Student: The target is the transcription elongation factor NusA from TACK group archaea, and the binder is a 65-residue minibinder.

Target sequence: MKLPICLADAKIGILCPRCEARLERGEITSVDVDVSFILAKAAKDIPLLDDLTLVRAREIEGDLVLILGSGDARKLLSDPTALRKLKEYLHNDRLWITEEGDDRRFIEYLLHPLHVLTLNTVWLPDGSKTTRVLVAGRPGRGSGVDLERAKRIIKAIRGLDLEIRFERVQAKKRAFP

Starting binder: SRELQDLMERMFEELKAEGAPDYMRELRKLIEELARATGASEAERREMEREFQAFKQRKREELAQ

Co-folded model of the target and the binder:
Amino acid sequence: MKLPICLADAKIGILCPRCEARLERGEITSVDVDVSFILAKAAKDIPLLDDLTLVRAREIEGDLVLILGSGDARKLLSDPTALRKLKEYLHNDRLWITEEGDDRRFIEYLLHPLHVLTLNTVWLPDGSKTTRVLVAGRPGRGSGVDLERAKRIIKAIRGLDLEIRFERVQAKKRAFP
Amino acid sequence: SRELQDLMERMFEELKAEGAPDYMRELRKLIEELARATGASEAERREMEREFQAFKQRKREELAQ
Repeated sequence: MKLPICLADAKIGILCPRCEARLERGEITSVDVDVSFILAKAAKDIPLLDDLTLVRAREIEGDLVLILGSGDARKLLSDPTALRKLKEYLHNDRLWITEEGDDRRFIEYLLHPLHVLTLNTVWLPDGSKTTRVLVAGRPGRGSGVDLERAKRIIKAIRGLDLEIRFERVQAKKRAFP
Repeated sequence: SRELQDLMERMFEELKAEGAPDYMRELRKLIEELARATGASEAERREMEREFQAFKQRKREELAQ
């Protein structure tokens, strides 16, 4: 596995002077360190973790976001057993998985299992922008994705104001009298 | 002092048993609380910091083996 700290430090559970200095300078955060220590311990039980790169970890209002290396989000998201065990090791059920890359890739994995159809930047007359995301299917409880939390995460990490729309509107069941 | 080193050893083992993600960060917090609770002087606080750094380096060397 690759981590934002030295792998040796993560396995030992104590930072070397170099990683301590990076933490003091703000190049890495305590969240990066904590998650790195946990991943190194968890890899003994979750072998998939050895194949992943952790670029960064962020905590936003109780949501823990793992930003993985390009190509790694799919590996973890396609393994529900690994995800469940990882949440146990992290002591946090509000775990979000995404990866480095452009805004579309970041948003697509963050919203998993929702399927993103389109992502468009809309520039407003006042010079601000909105990112319009079209999601397949209908609004419903089946996905389990908290869209308001996802919007906060994306605003905090990418600086984007999201507008999420569904491809289909749920048809209302009406019996005409 | 040996007394402080023994205390840090016991606290480190307790933090491991509790499953803290970063034992040294939590240990440092506990030592800072101890200094505050006992009204430690500036000289005493500097000595406690030196002892903490020595303990940290020793544990890192032990665990790297």

Where do they meet?

Tutor: The target offers a hydrophobic stretch around I12, I14 and C16, flanked by D9 and E20, and a helix bearing D34, F37 and I38. The binder faces these with helix 3, the start of helix 2 and the preceding loop. All structures and outcomes here come from computation, with no experiment behind them.

Student: What happens to predicted affinity when D22N/R25Q/K56Y/L63R is introduced into the binder?

Tutor: It falls sharply, and no reliable bound arrangement emerges. The mutations remove the salt bridges from binder R25 to target D34 and binder K56 to target E20, and put a charge where L63 rested on target I12. Their separate effects are unknown.

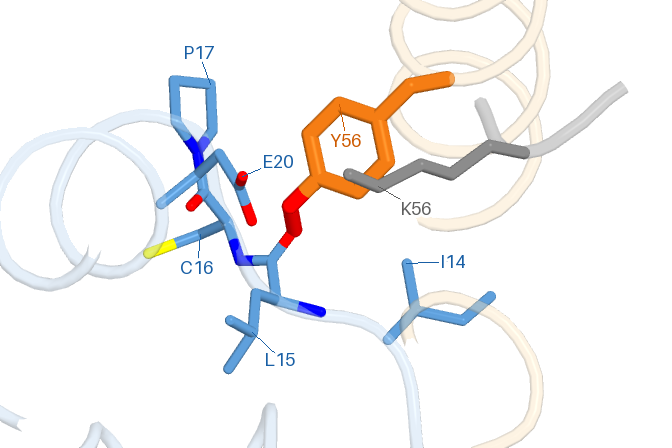
K56Y near target I14, P17 and E20, with the old side chain gray, the new one orange and target residues blue. In every panel, a dashed line is a polar contact in that particular model; only those that persist from model to model count as bonds in the text.

Student: Should E49K be considered a gain-of-binding variant?

Tutor: No, predicted binding is about neutral. Neither side chain at this helix 3 position keeps a steady contact with the target, which probably explains why reversing the charge matters so little. We keep the starting design.

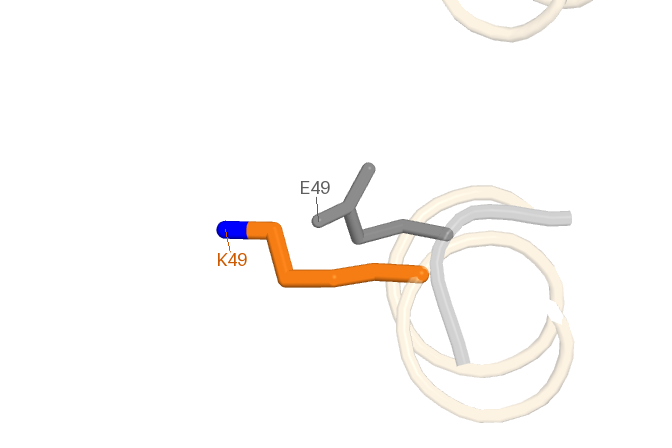
E49K, with no target residue close enough to be drawn.

Student: Is R25K/R60E a stronger or weaker binder than the working design?

Tutor: Far weaker in the prediction, with no dependable pose. Binder R60, on helix 3, forms a salt bridge with target D9, hydrogen bonds to the I14 backbone and lies against I12, I14 and C16. Glutamate would probably repel D9, though the shorter lysine at 25 may also contribute.

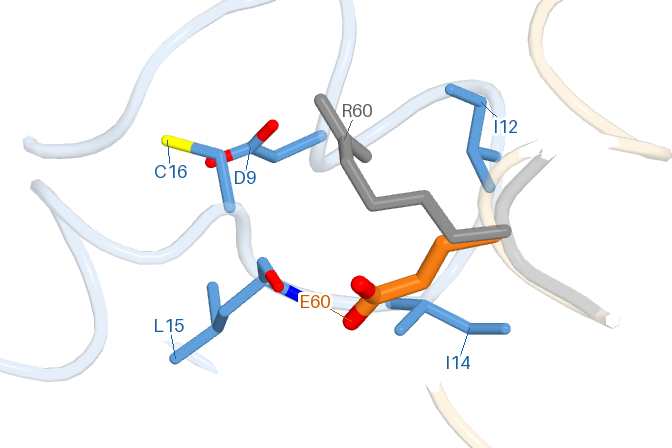
R60E laid onto the earlier design's pose, near target D9, I12, I14 and C16.

Student: How does predicted affinity respond to D22N/R28K?

Tutor: It rises greatly, and this becomes the working design. In the binder's loop, D22 sat close to target D34, acid beside acid. N22 still leans on target F37 but now hydrogen bonds to D34. Position 28 has no steady contact before or after. Relief of repulsion is a plausible explanation, but neither mutation is tested alone.

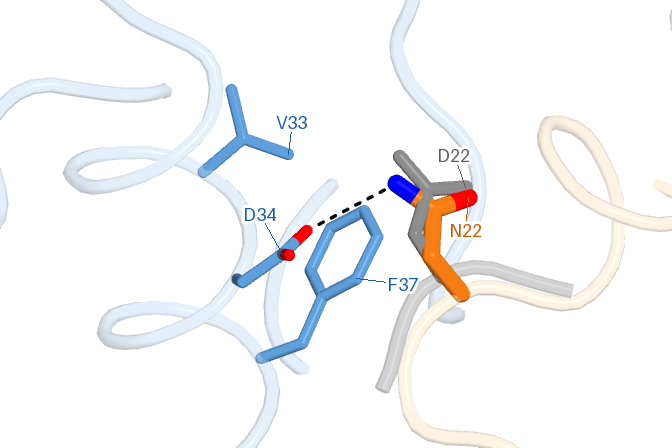
D22N beside target V33, D34 and F37.

Student: Does M24F/K59E/R60Y/A64P gain binding?

Tutor: No, it is predicted to lose heavily, and its placement becomes uncertain. Binder M24 lay against target I14, while K59 and A64 only brushed I14 and I12. Tyrosine lacks R60's charge for pairing with target D9, phenylalanine is bulkier than methionine, and proline can disturb a helix, so there are several suspects.

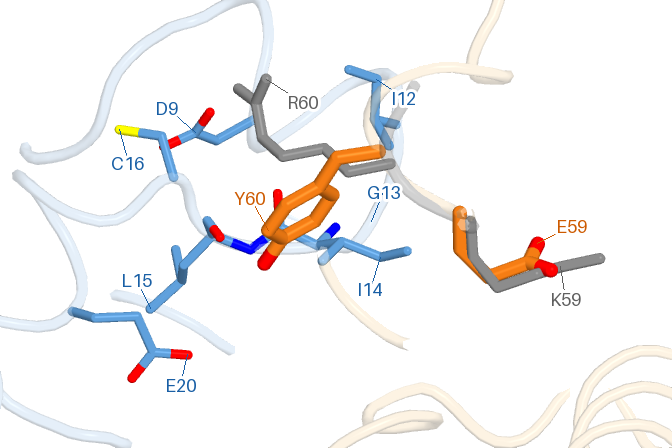
R60Y and K59E laid onto the earlier design's pose, near target D9, I12, I14 and E20.

Student: Is R60H alone stronger or weaker?

Tutor: Weaker, the model predicts. Histidine still meets target I12, I14 and C16, but the salt bridge to D9 becomes a hydrogen bond, and the bond to the I14 backbone disappears. Arginine's reach and positive charge seem to supply what a short, mostly neutral ring cannot.

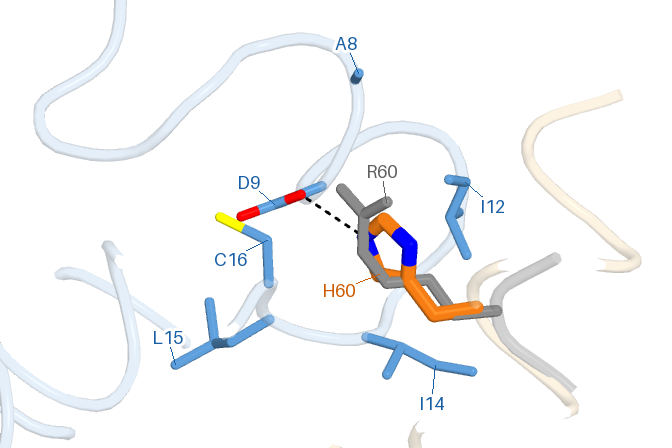
R60H among target D9, I12, I14 and C16.

Student: What does E14R/N22S/Q57E/K59F do to affinity?

Tutor: Predicted affinity drops steeply, and the model cannot place the binder confidently. Binder N22 engaged target D34 and F37, which the smaller serine may do poorly. Binder E14 and Q57 had no steady contacts and K59 only grazed target I14, so the contacts single out no cause.

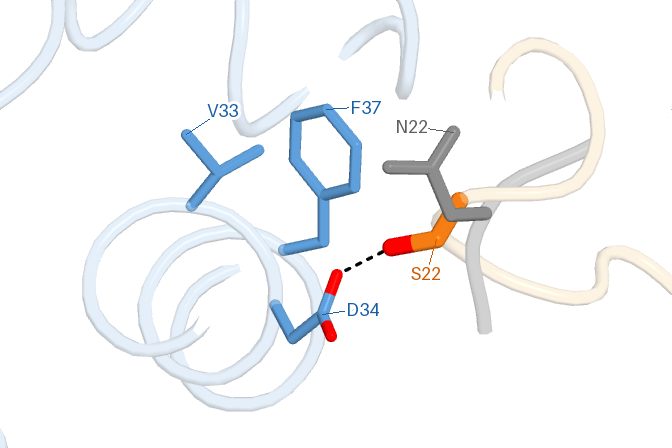
N22S next to target V33, D34 and F37.

Student: Would P21I count as a gain of binding?

Tutor: Yes, it gains predicted binding and is carried forward. In the working design, the binder's loop residue P21 only skims target F37, whereas isoleucine settles against D34 and I38. The branched hydrophobic side chain probably covers that helix better. The gain comes even though binder N22 loses its hydrogen bond to D34.

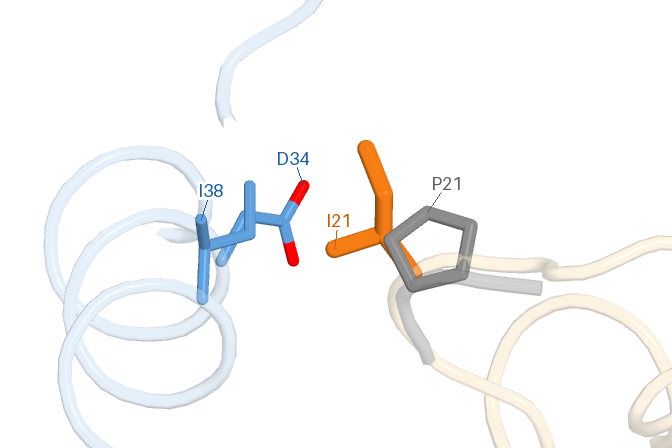
P21I against target D34 and I38.

Student: How does K59F/L63H compare with the working design?

Tutor: It is predicted to be much weaker. Binder F59 makes fuller contact with target I14 than lysine did, and H63 takes over leucine's contact with I12, but binder R60 loses its own contact with I12. Perhaps the rings displace the arginine, or polar histidine suits that greasy surface poorly. Extra contact at one position guarantees nothing.

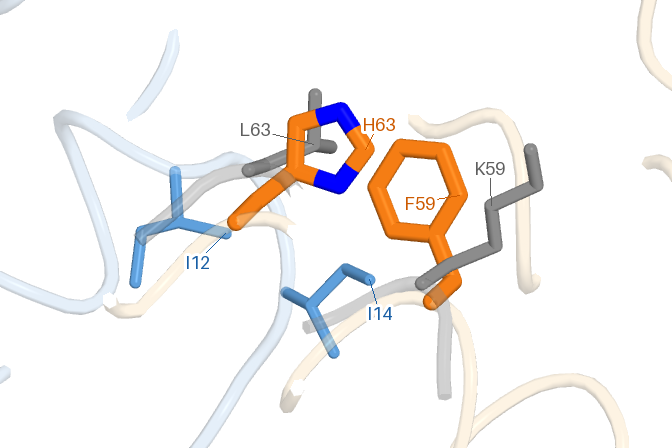
L63H and K59F beside target I12 and I14.

Student: What happens to affinity with Y23P/E49K/Q53R/K56S?

Tutor: It rises in the prediction, giving a new working design. Binder Y23 only grazed target K41, and P23 has no steady contact, nor do positions 49 and 53 before or after. S56 gives up lysine's salt bridge with target E20 and most of its contact with I14. Elsewhere, binder Q57 now hydrogen bonds to the target's L15 backbone and rests on P17, while binder K59 closes onto I14. Helix 3 may sit better, but no single mutation can take the credit.

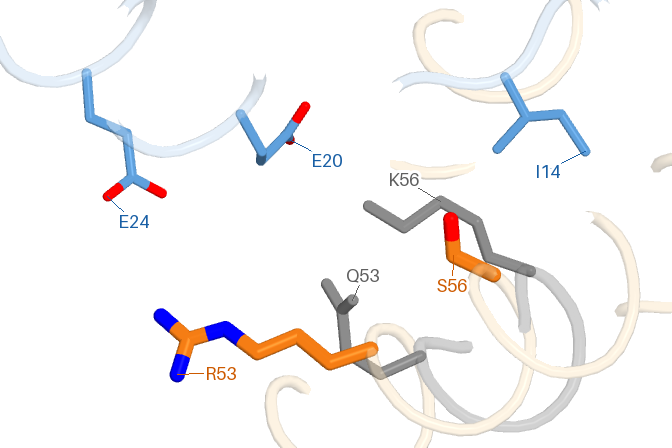
K56S and Q53R with target I14, E20 and E24.

Student: Is N22E/R25L/R60H/L63G a gain-of-binding variant?

Tutor: No, the predicted loss is large, and no convincing complex forms. An acid returns near target D34, leucine cannot replace R25's salt bridge to it, and R60H was already unfavorable alone. Binder L63 now only brushes target I12 and I14, though glycine there could loosen the helix.

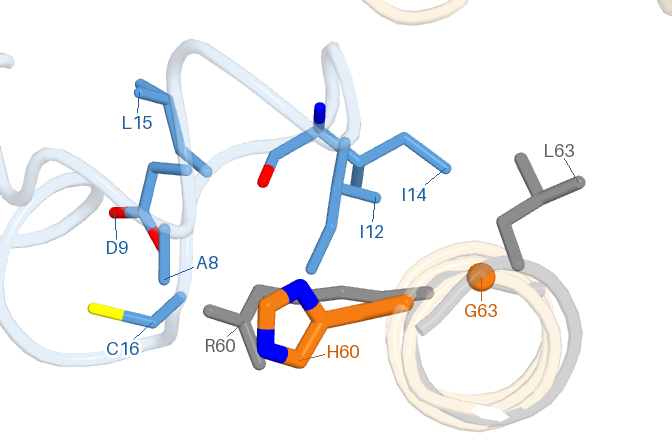
R60H and L63G laid onto the earlier design's pose, near target D9, I12, I14 and C16.

Student: Is Q57H stronger or weaker?

Tutor: Neither, it is predicted to be about on par, so Q57 stays. Histidine loses the hydrogen bond to the target's L15 backbone and the contact with P17. Those interactions apparently add little, which cautions against using them to explain the earlier gain.

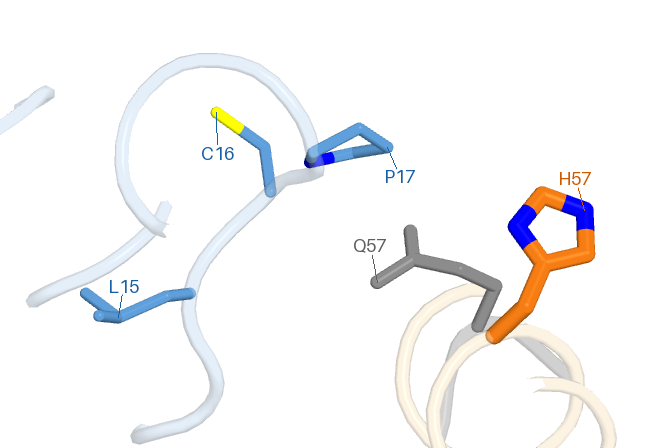
Q57H near target L15, C16 and P17.

Student: Where does R25E/R60D take predicted affinity?

Tutor: Far down, without a trustworthy pose. These binder arginines paired with target D34 and D9, respectively. Acids in their place would probably turn attraction into repulsion at both parts of the site.

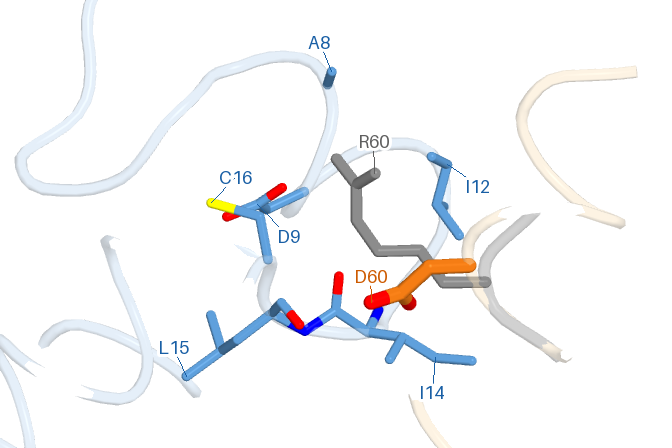
R60D laid onto the earlier design's pose, near target D9, I12, I14 and C16.

Student: Should M24Y/R25H be considered a gain?

Tutor: No, it loses a great deal of predicted binding, and the pose is unresolved. On binder helix 2, tyrosine puts a rigid ring where flexible methionine met target I14, and histidine is poorly suited to replace the salt bridge with target D34. Either could be responsible.

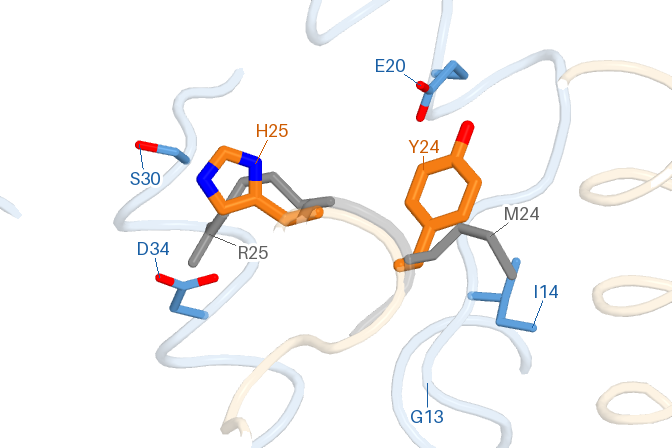
M24Y and R25H laid onto the earlier design's pose, near target I14, S30 and D34.

Student: And is M24L stronger or weaker?

Tutor: Far weaker, as modelled. Leucine still contacts target I14, and binder L63 gains contact there while binder K59 loses it. That reshuffling hardly explains so large a drop. Methionine's unbranched, flexible chain may fit in a way that leucine cannot.

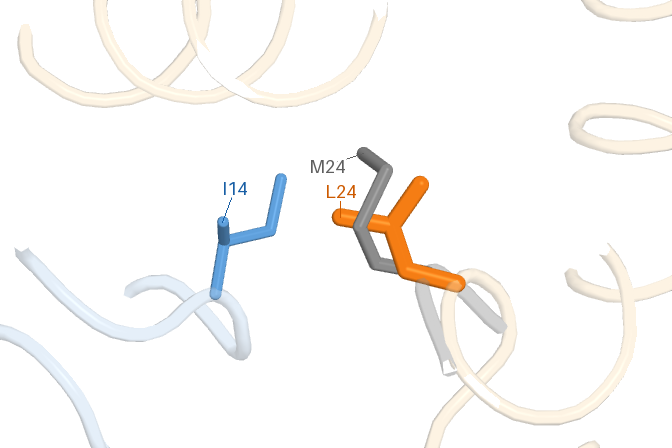
M24L against target I14.

Student: Which design is best overall?

Tutor: The one carrying P21I/D22N/Y23P/R28K/E49K/Q53R/K56S. It is predicted to bind far better than the start, with a confidently modelled interface.

Final binder: SRELQDLMERMFEELKAEGAINPMRELKKLIEELARATGASEAERREMKREFRAFSQRKREELAQ

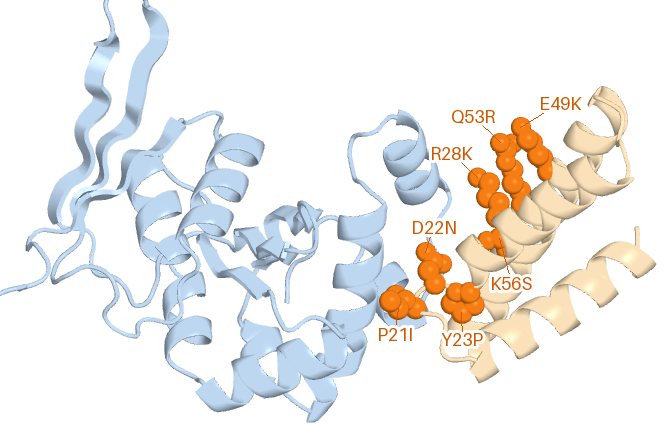
The whole final complex, with the target pale blue, the binder pale orange and side chains that differ from the start as orange spheres.

Student: So what does this target want from a binder?

Tutor: The predictions favor hydrophobic contact flanked by positive charges that meet the target's aspartates. Binder position 60 prefers arginine, which reaches target D9 and the I14 backbone while lying across I12, I14 and C16. Position 24 prefers methionine against target I14, and position 21 prefers isoleucine to proline against target D34 and I38. Binder R25 pairs with D34 and looks worth keeping, although it is never changed alone. Neutral N22 against target F37 also belongs to the favored combination.

Binder K59 and A64 add contact with target I14 and I12, while position 49 and Q57's contacts appear forgiving, and the salt bridge to target E20 can be spared. The predictions argue against acids facing target D9 or D34, against rings at binder positions 59 and 63 together, and against assuming that a conservative swap at 24 is harmless.